# Editing an antibody against a bacterial monooxygenase

The starting design is an antibody Fv that sits across a short helical stretch and neighbouring strands of its target, a monooxygenase from Pseudomonadota (possibly a single domain of it). All structures and binding effects here are computed, not measured.

Target: MAQLVSITLQDTNDGRMIADAIRQDNPGVETLSMPGALKLDRAGDLVIRASTVSEKLGREWDPQEIHMTMISMAGNLDEDDDYFALSWNR

Starting design: VH: EVQLVQSGAEVKKPGSSVKVSCKASGGTSRRFVVSWVRQAPGQGLEWMGVIASRSGKTNYAQKFQGRVTITADESTSTAYMELSSLRSEDTAVYYCARRDHKSIFGVLLYWGQGTLVTVSS VL: NFMLTQPHSVSESPGKTVTISCTRSSGDIGLVYVQWYQQRPGSAPTTVIYENSKRPSGVPDRFSGSIDSSSNSASLTISGLKTEDEADYYCQSLDASNNEIVFGGGTKLTVL

The predicted pose of the binder on its target:
């Protein structure tokens, strides 16, 4: 069975839009709401695409901005100009 | 392998401003996330703020809000921290520090050598 | 919005093991990552532990980090102490409510 990757975001407008983008691009992701936070879990891997987040926000969003919203994560981080991804396969 | 080199020591009068630079060498990415941390003589570490270089987005510690401005220039791989309305308690060593591209913002993996700013009348 | 409390100083003999504690005053320490920094006199800090228990390249495995949720604390453990381990050590965590970095007060380690 694939190990879960996780990302926890502040429950702000940006955090909610990033979570929406994650749900759109990552079938099977599960969301847990907590006071002030949203935790998103997925088996195997998870990708956050700048294009999808930008559509949700209605403005250009750079993957670096996630560091202003992210509380914690579980997985090996792979970050580039157009995505932020988590997996255990590295 | 990333090296952070900061500008030299400064002596300032109360009420003035200081701008410290932090230039990176060695990495392959033009984008960076840089924090500024200060340490008064004999004291602990105090975080001042962070910038994401591509977007220019910043987050400042509440204590420094209104006095600190952090900027970045990707073309020169340089970050800057400017502190205004200086007081004697701003005498400190100022460090830049940054994450690796495989870690979160809160991990300060690479540190500059520090810049002593002395505020005296 | 919280404090990280460390002992002011600890000491131990070469070859022995020391543990430095870092207690978070409010909020669950386990929801965010803890880092540990070493600072030798006159030098910039360097990172010895990140993300609770990971070691940067070049940091020997005698440095280890752990979290204890029941006491809401983190620990840095240094085994096989060497005289070059004499330094100040700072823990660090995140205030998730405002994304601010918070440092502990620091611990001076003396190797006698």
């Amino acid at each position: 069975m694939a190990q879960l990757v996780s990302i926890t975001l502040q429950d702000t407008n940006d955090g909610r839009m990033i979570a929406d983008a994650i749900r759109q691009d990552n079938p099977g992701v599960e969301t847990l709401s907590m006071p002030g936070a949203l935790k998103l879990d997925r088996a195997g891997d998870l990708v956050i695409r700048a294009s999808t987040v930008s559509e949700k926000l209605g403005r250009e969003w750079d993957p670096q901005e996630i560091h202003m919203t992210m509380i914690s994560m579980a997985g090996n981080l792979d970050e580039d100009d157009d995505y932020f991804a988590l997996s255990w396969n590295r | 392998e990333v090296q952070l080199v900061q500008s030299g020591a400064e002596v300032k009068k109360p009420g003035s401003s200081v701008k410290v630079s932090c230039k990176a060498s060695g990495g392959t990415s033009r984008r960076f996330v840089v924090s500024w941390v200060r340490q008064a003589p004999g004291q602990g570490l105090e975080w001042m703020g962070v910038i994401a270089s591509r977007s220019g987005k910043t987050n400042y510690a509440q204590k420094f809000q209104g006095r600190v401005t952090i900027t970045a220039d990707e073309s020169t791989s340089t970050a800057y921290m400017e502190l205004s309305s200086l007081r004697s308690e701003d005498t400190a060593v100022y460090y830049c520090a940054r994450r690796d591209h495989k870690s979160i913002f809160g991990v300060l993996l690479y540190w500059g050598q520090g810049t002593l700013v002395t505020v005296s009348s | 919005n919280f404090m990280l409390t460390q002992p002011h100083s600890v000491s131990e003999s070469p070859g022995k093991t020391v543990t430095i504690s870092c207690t978070r005053s409010s909020g669950d320490i386990g929801l965010v990552y803890v880092q540990w920094y070493q600072q030798r006199p006159g030098s910039a800090p360097t990172t010895v532990i990140y993300e609770n228990s990971k070691r940067p390249s070049g940091v020997p495995d005698r440095f280890s980090g752990s979290i204890d949720s029941s006491s809401n604390s983190a620990s840095l453990t240094i085994s096989g102490l060497k005289t070059e381990d004499e330094a100040d050590y700072y823990c660090q965590s995140l205030d998730a409510s405002n994304n601010e970095i918070v440092f502990g007060g620091g611990t001076k380690l003396t190797v006698l």

H: and L: mark the binder's heavy and light chains, and target residues have no prefix. Numbering is sequential along each chain.

CDR-H1 and CDR-H2 surround Q64 with backbone hydrogen bonds, while H:R31 forms salt bridges with D62 and D81. CDR-H3 covers H67, M70 and M73 and reaches E79. The light chain lies along I71, S72 and M73.

## H:F105L and L:S97I

For the variant with H:F105L and L:S97I, predicted affinity falls relative to the start. Leucine still rests against H67 but lacks the phenylalanine's backbone hydrogen bond to it, and L:N99 loses its bond to H67 too. L:I97 gives up the serine's faint contact with Q10. Either edit could be responsible, and neither is kept.

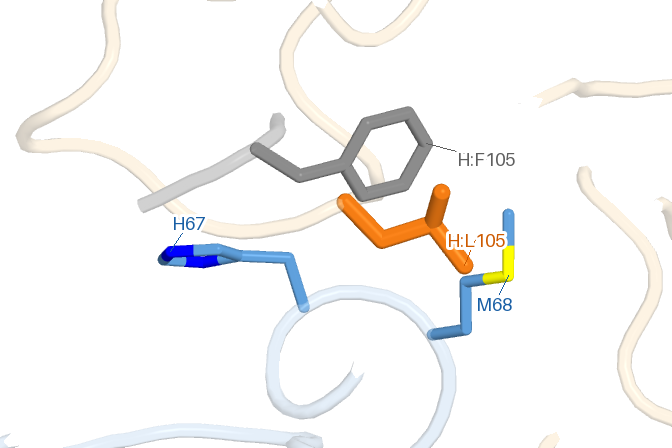
H:F105L beside H67 and M68, with the old side chain gray, the new one orange and target residues blue. In every panel, a dashed line is a polar contact in that particular model; the description keeps to bonds found in a majority of the models.

## L:L31Y

With L:L31Y, the binder is expected to bind about as strongly as before. A backbone hydrogen bond to S72 gives way to contact between tyrosine and M34, and L:V32 meets I71. The exchange appears to be even, so the starting sequence remains the working design.

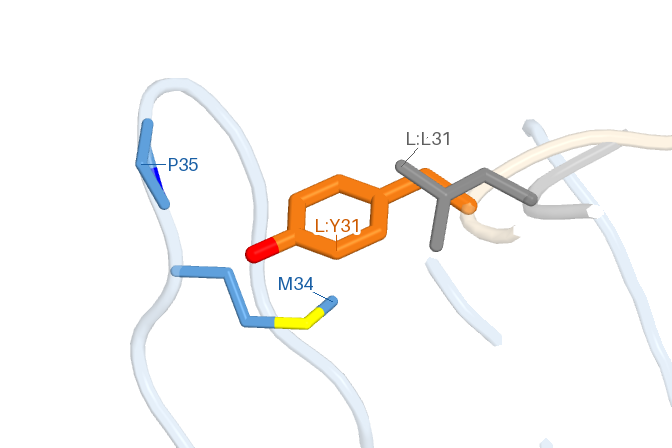
L:L31Y near M34 and P35.

## H:R31K and L:S97Q

Introduced together, H:R31K and L:S97Q impair predicted binding. Lysine preserves the salt bridges to D62 and D81 but no longer nestles against D81. Glutamine finds no stable partner, and L:N99 loses its bond to the H67 backbone. Both variants that replace L:S97 lose that bond, so the lysine may not be to blame. The pair is dropped.

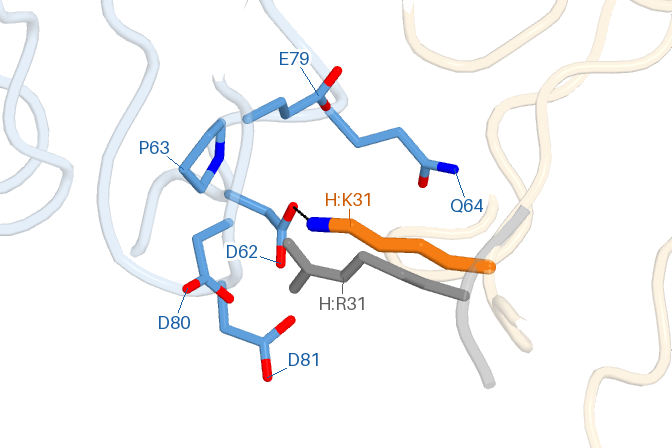
H:R31K with D62, Q64 and D81.

## L:Y33F

Here's what L:Y33F does: it raises predicted affinity. Removing the hydroxyl sacrifices a hydrogen bond to the M73 backbone, but the ring stays against M73. Elsewhere, H:K57 gains a salt bridge with E65. Perhaps the hydroxyl's bond does not repay the cost of leaving water, though the local contacts offer no clear explanation. This becomes the working design.

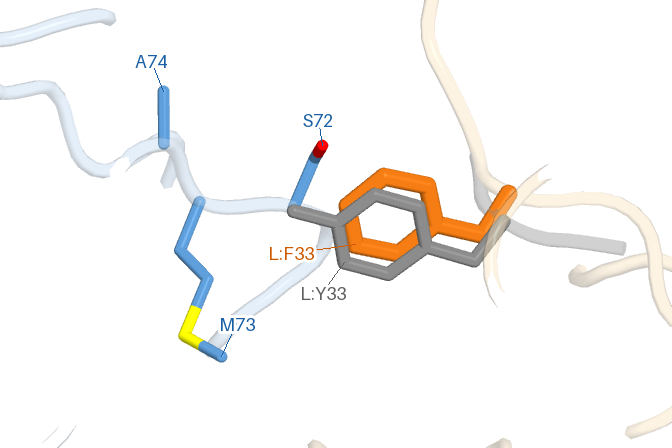
L:Y33F alongside S72, M73 and A74.

## H:R54N and H:F105S

Predicted affinity drops sharply for the variant carrying H:R54N and H:F105S. In the working design, H:R54 contacts D62 and Q64, and H:F105 leans on H67. The variant cannot be placed reliably on the target, so its contacts are unknown. Losing either a positive charge near an acidic patch or an aromatic surface could hurt. Both edits are discarded.

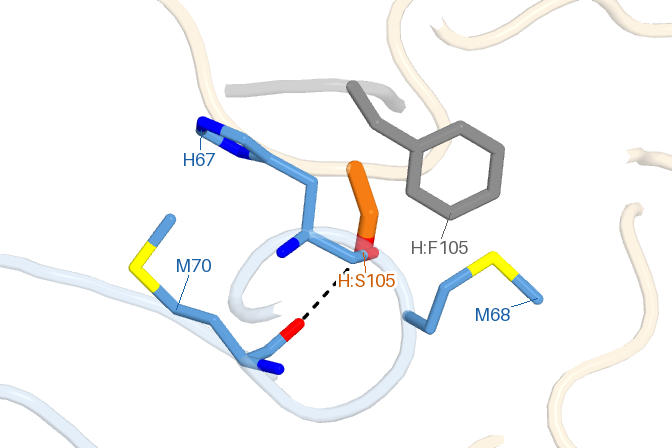
H:F105S with H67, M68 and M70.

## H:K102N

If the working design takes H:K102N, it is predicted to bind more strongly. Lysine only grazes M73 and L77, whereas asparagine hydrogen-bonds to the L77 backbone. A short amide plausibly suits this strand better than a long, flexible cation. H:V33 also meets H67, H:I104 meets S72, and L:L31 meets M34. The edit is kept.

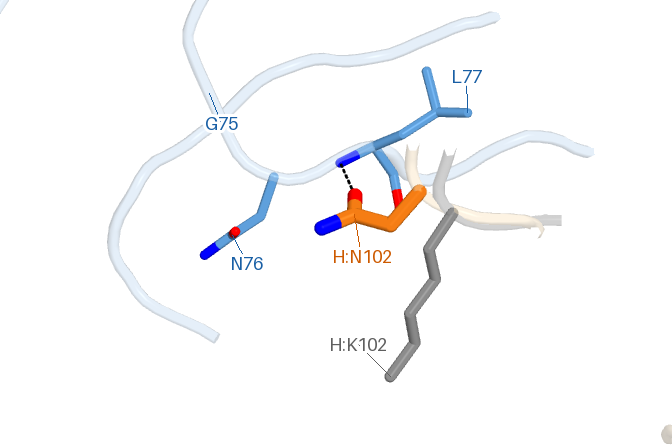
H:K102N next to G75, N76 and L77.

## H:I104T

H:I104T greatly impairs modelled binding. Isoleucine spans M70, S72 and M73, while threonine reaches only M73. The hydrogen bonds from H:N102 to L77 and from L:S97 to Q10 also vanish. The methionines probably need more hydrophobic surface than a small polar side chain offers, and isoleucine stays.

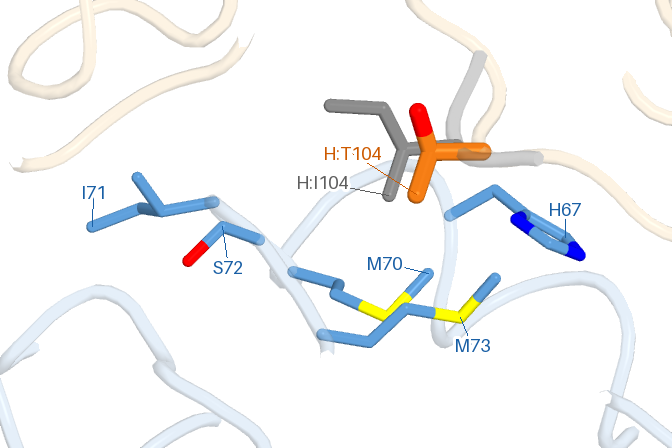
H:I104T among H67, M70, S72 and M73.

## H:A52L and L:L31I

Together, H:A52L and L:L31I raise predicted affinity. Where alanine touches only Q64, H:L52 extends along the helix to E65 and M68. L:I31 leaves M34 and just brushes I71. Other contacts shift: H:R31 gains bonds to E79 and D80, for example, while L:L94 loses I71. Fuller coverage of the helix is a plausible cause, but neither edit is tested alone. Both carry forward.

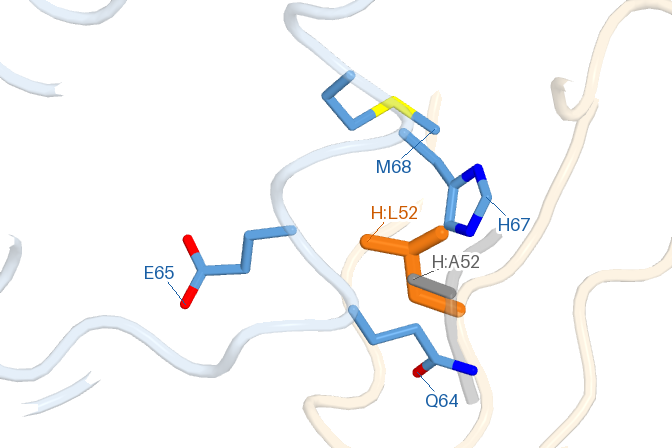
H:A52L beside Q64, E65, H67 and M68.

## H:L52H and H:K57T

For the H:L52H and H:K57T variant, computed affinity falls steeply. The edits replace the leucine lying along the helix and the lysine paired with E65. No trustworthy bound arrangement emerges, so there are no new contacts to explain the drop. The working design is unchanged.

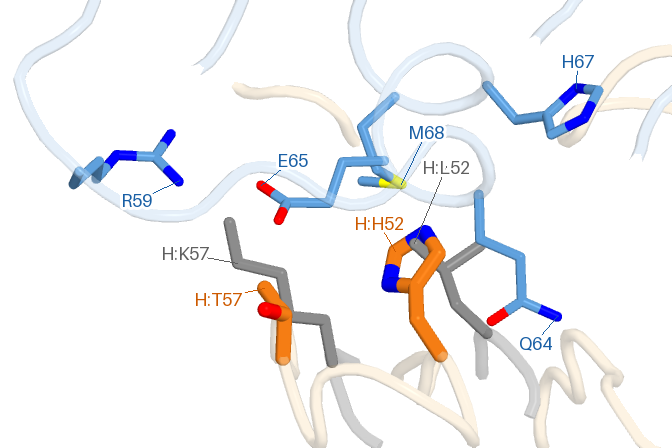
H:L52H and H:K57T with R59, Q64, E65 and M68.

## H:S103T and H:G106H

With H:S103T and H:G106H, the binder is expected to hold the target more tightly. Threonine, like serine, only skims the surface. Histidine hydrogen-bonds to the I71 backbone, where glycine has no lasting contact. H:N59 meets M68 and L:L94 regains I71, although H:R31 loses its D80 salt bridge. The histidine's bond may explain the gain, but the edits are not separated. Both join the working design.

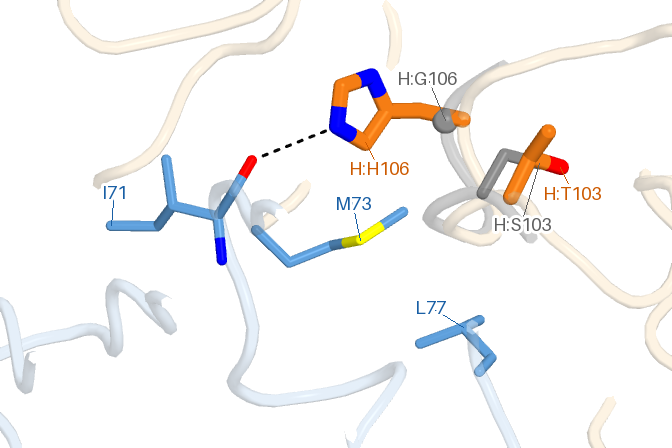
H:S103T and H:G106H near I71, M73 and L77.

## H:L52Y and H:N102Q

When introduced together, H:L52Y and H:N102Q severely weaken predicted binding. Tyrosine trades the leucine's E65 contact for H67, and H:N59 comes away from M68. Glutamine, longer by a methylene, loses the bonds that asparagine now makes to N76 and the L77 backbone. Either side chain may be too large for its site, and neither is kept.

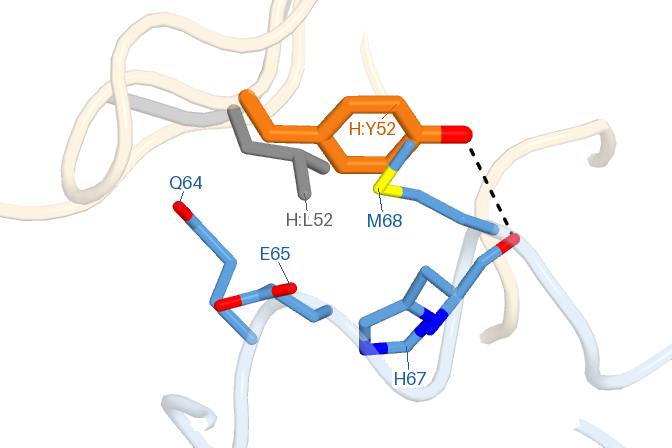
H:L52Y with Q64, E65, H67 and M68.

## H:T58W and H:R99H

Here's what H:T58W and H:R99H do: they lower predicted affinity. Tryptophan, like threonine, hardly reaches M68. H:H99 loses the arginine's salt bridge to E79 and most of its contact with H67, as might be expected of a shorter, largely neutral residue. H:N102 loses its hydrogen bonds and H:K57 its salt bridge. The pair is set aside.

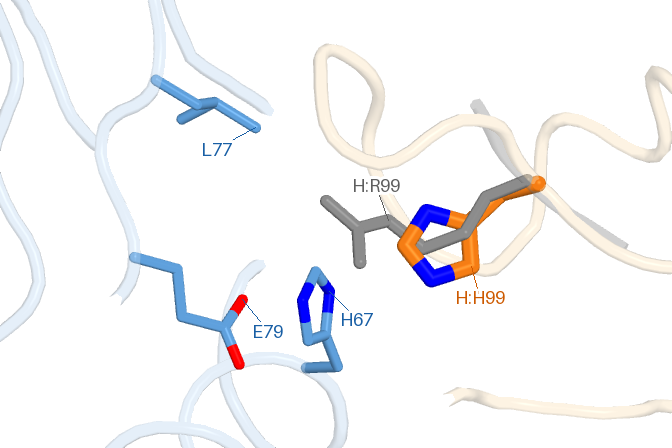
H:R99H near H67, L77 and E79.

## H:R99Y

For the H:R99Y variant, modelled affinity falls. Tyrosine stays against H67 and hydrogen-bonds to both H67 and E79, but it cannot replace the salt bridge. H:N102 again loses its bonds, and H:I104 slips off M73. Arginine, which is retained, seems to supply a useful charge while supporting the rest of the loop.

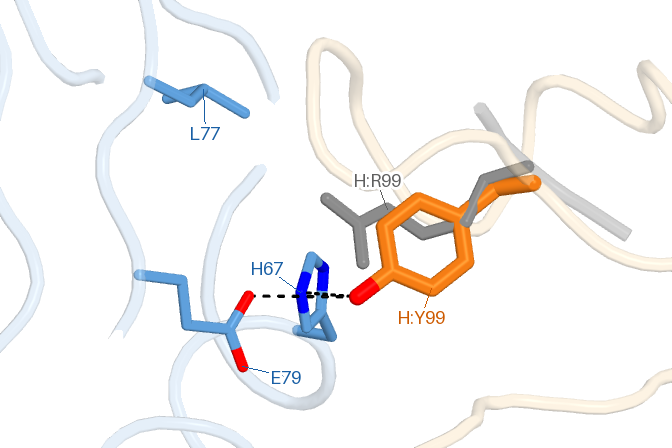
H:R99Y beside H67, L77 and E79.

## H:L52D and L:F33L

Edited by H:L52D and L:F33L, the design is predicted to bind far less strongly. Aspartate keeps only Q64 of the leucine's partners, and H:F32, H:S53 and H:R54 lose their backbone bonds to Q64. L:L33 settles against S72, which phenylalanine by now only brushes. A negative charge near E65 is a likely problem, though the light-chain edit may contribute. Both are rejected.

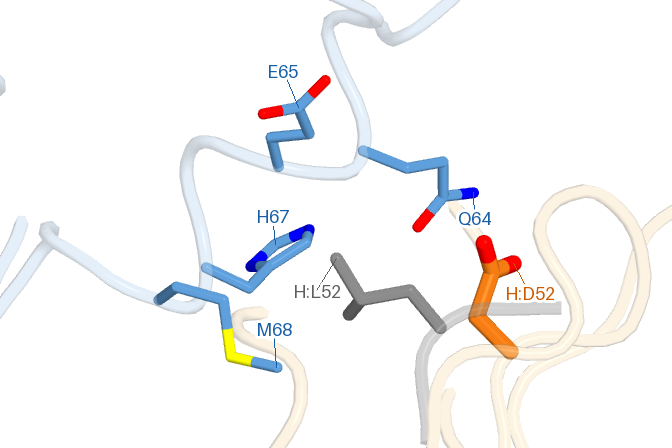
H:L52D with Q64, E65, H67 and M68.

## H:V50L and H:H101L

Adding H:V50L and H:H101L impairs computed binding. H:L50 makes firmer contact with M68 than valine does, while H:L101 stays peripheral and loses the histidine's faint touch on E79. Despite gains elsewhere, H:N102 loses N76, H:I104 loses M73, and L:S97 loses its bond to Q10. These mixed changes give no clear cause, and the edits are dropped.

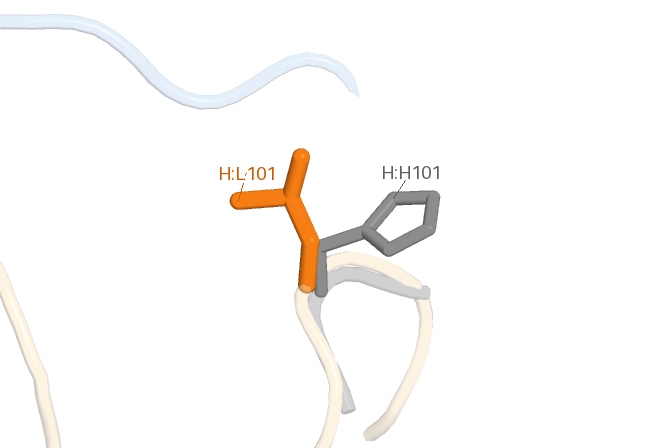
H:H101L, with no target residue close enough to draw.

## The final design

The best design carries H:A52L, H:K102N, H:S103T, H:G106H, L:L31I and L:Y33F. Its predicted binding is far better than the start's, and its interface is modelled with confidence.

Final design: VH: EVQLVQSGAEVKKPGSSVKVSCKASGGTSRRFVVSWVRQAPGQGLEWMGVILSRSGKTNYAQKFQGRVTITADESTSTAYMELSSLRSEDTAVYYCARRDHNTIFHVLLYWGQGTLVTVSS VL: NFMLTQPHSVSESPGKTVTISCTRSSGDIGIVFVQWYQQRPGSAPTTVIYENSKRPSGVPDRFSGSIDSSSNSASLTISGLKTEDEADYYCQSLDASNNEIVFGGGTKLTVL

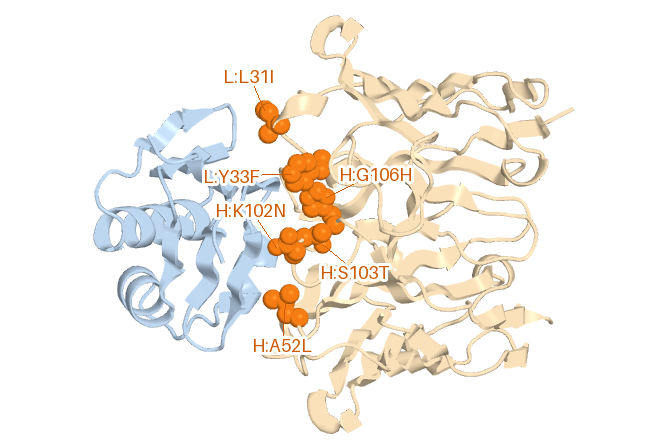
The final complex, with the target pale blue, the binder pale orange and the changed side chains as orange spheres.

## What this target wants

Along the helix, the predictions favor backbone hydrogen bonds to Q64 from H:F32, H:S53 and H:R54, with a medium-sized hydrophobic residue at H:52. Around it, they favor positive charges facing acids: H:R31 and H:R54 at D81, H:K57 at E65, and H:R99 at E79. The aromatic H:F105 covers H67.

Toward the strands, they favor hydrophobic H:I104 over M70 and M73, phenylalanine rather than tyrosine at L:33, and nonpolar light-chain residues around I71. Polar side chains fit where they reach the target's backbone, as with H:N102 and, less certainly, H:H106.

Single edits argue against threonine at H:104 and tyrosine at H:99. Paired edits, where blame is less certain, suggest avoiding aromatic or acidic residues at H:52, smaller residues at H:105 and larger ones at L:97.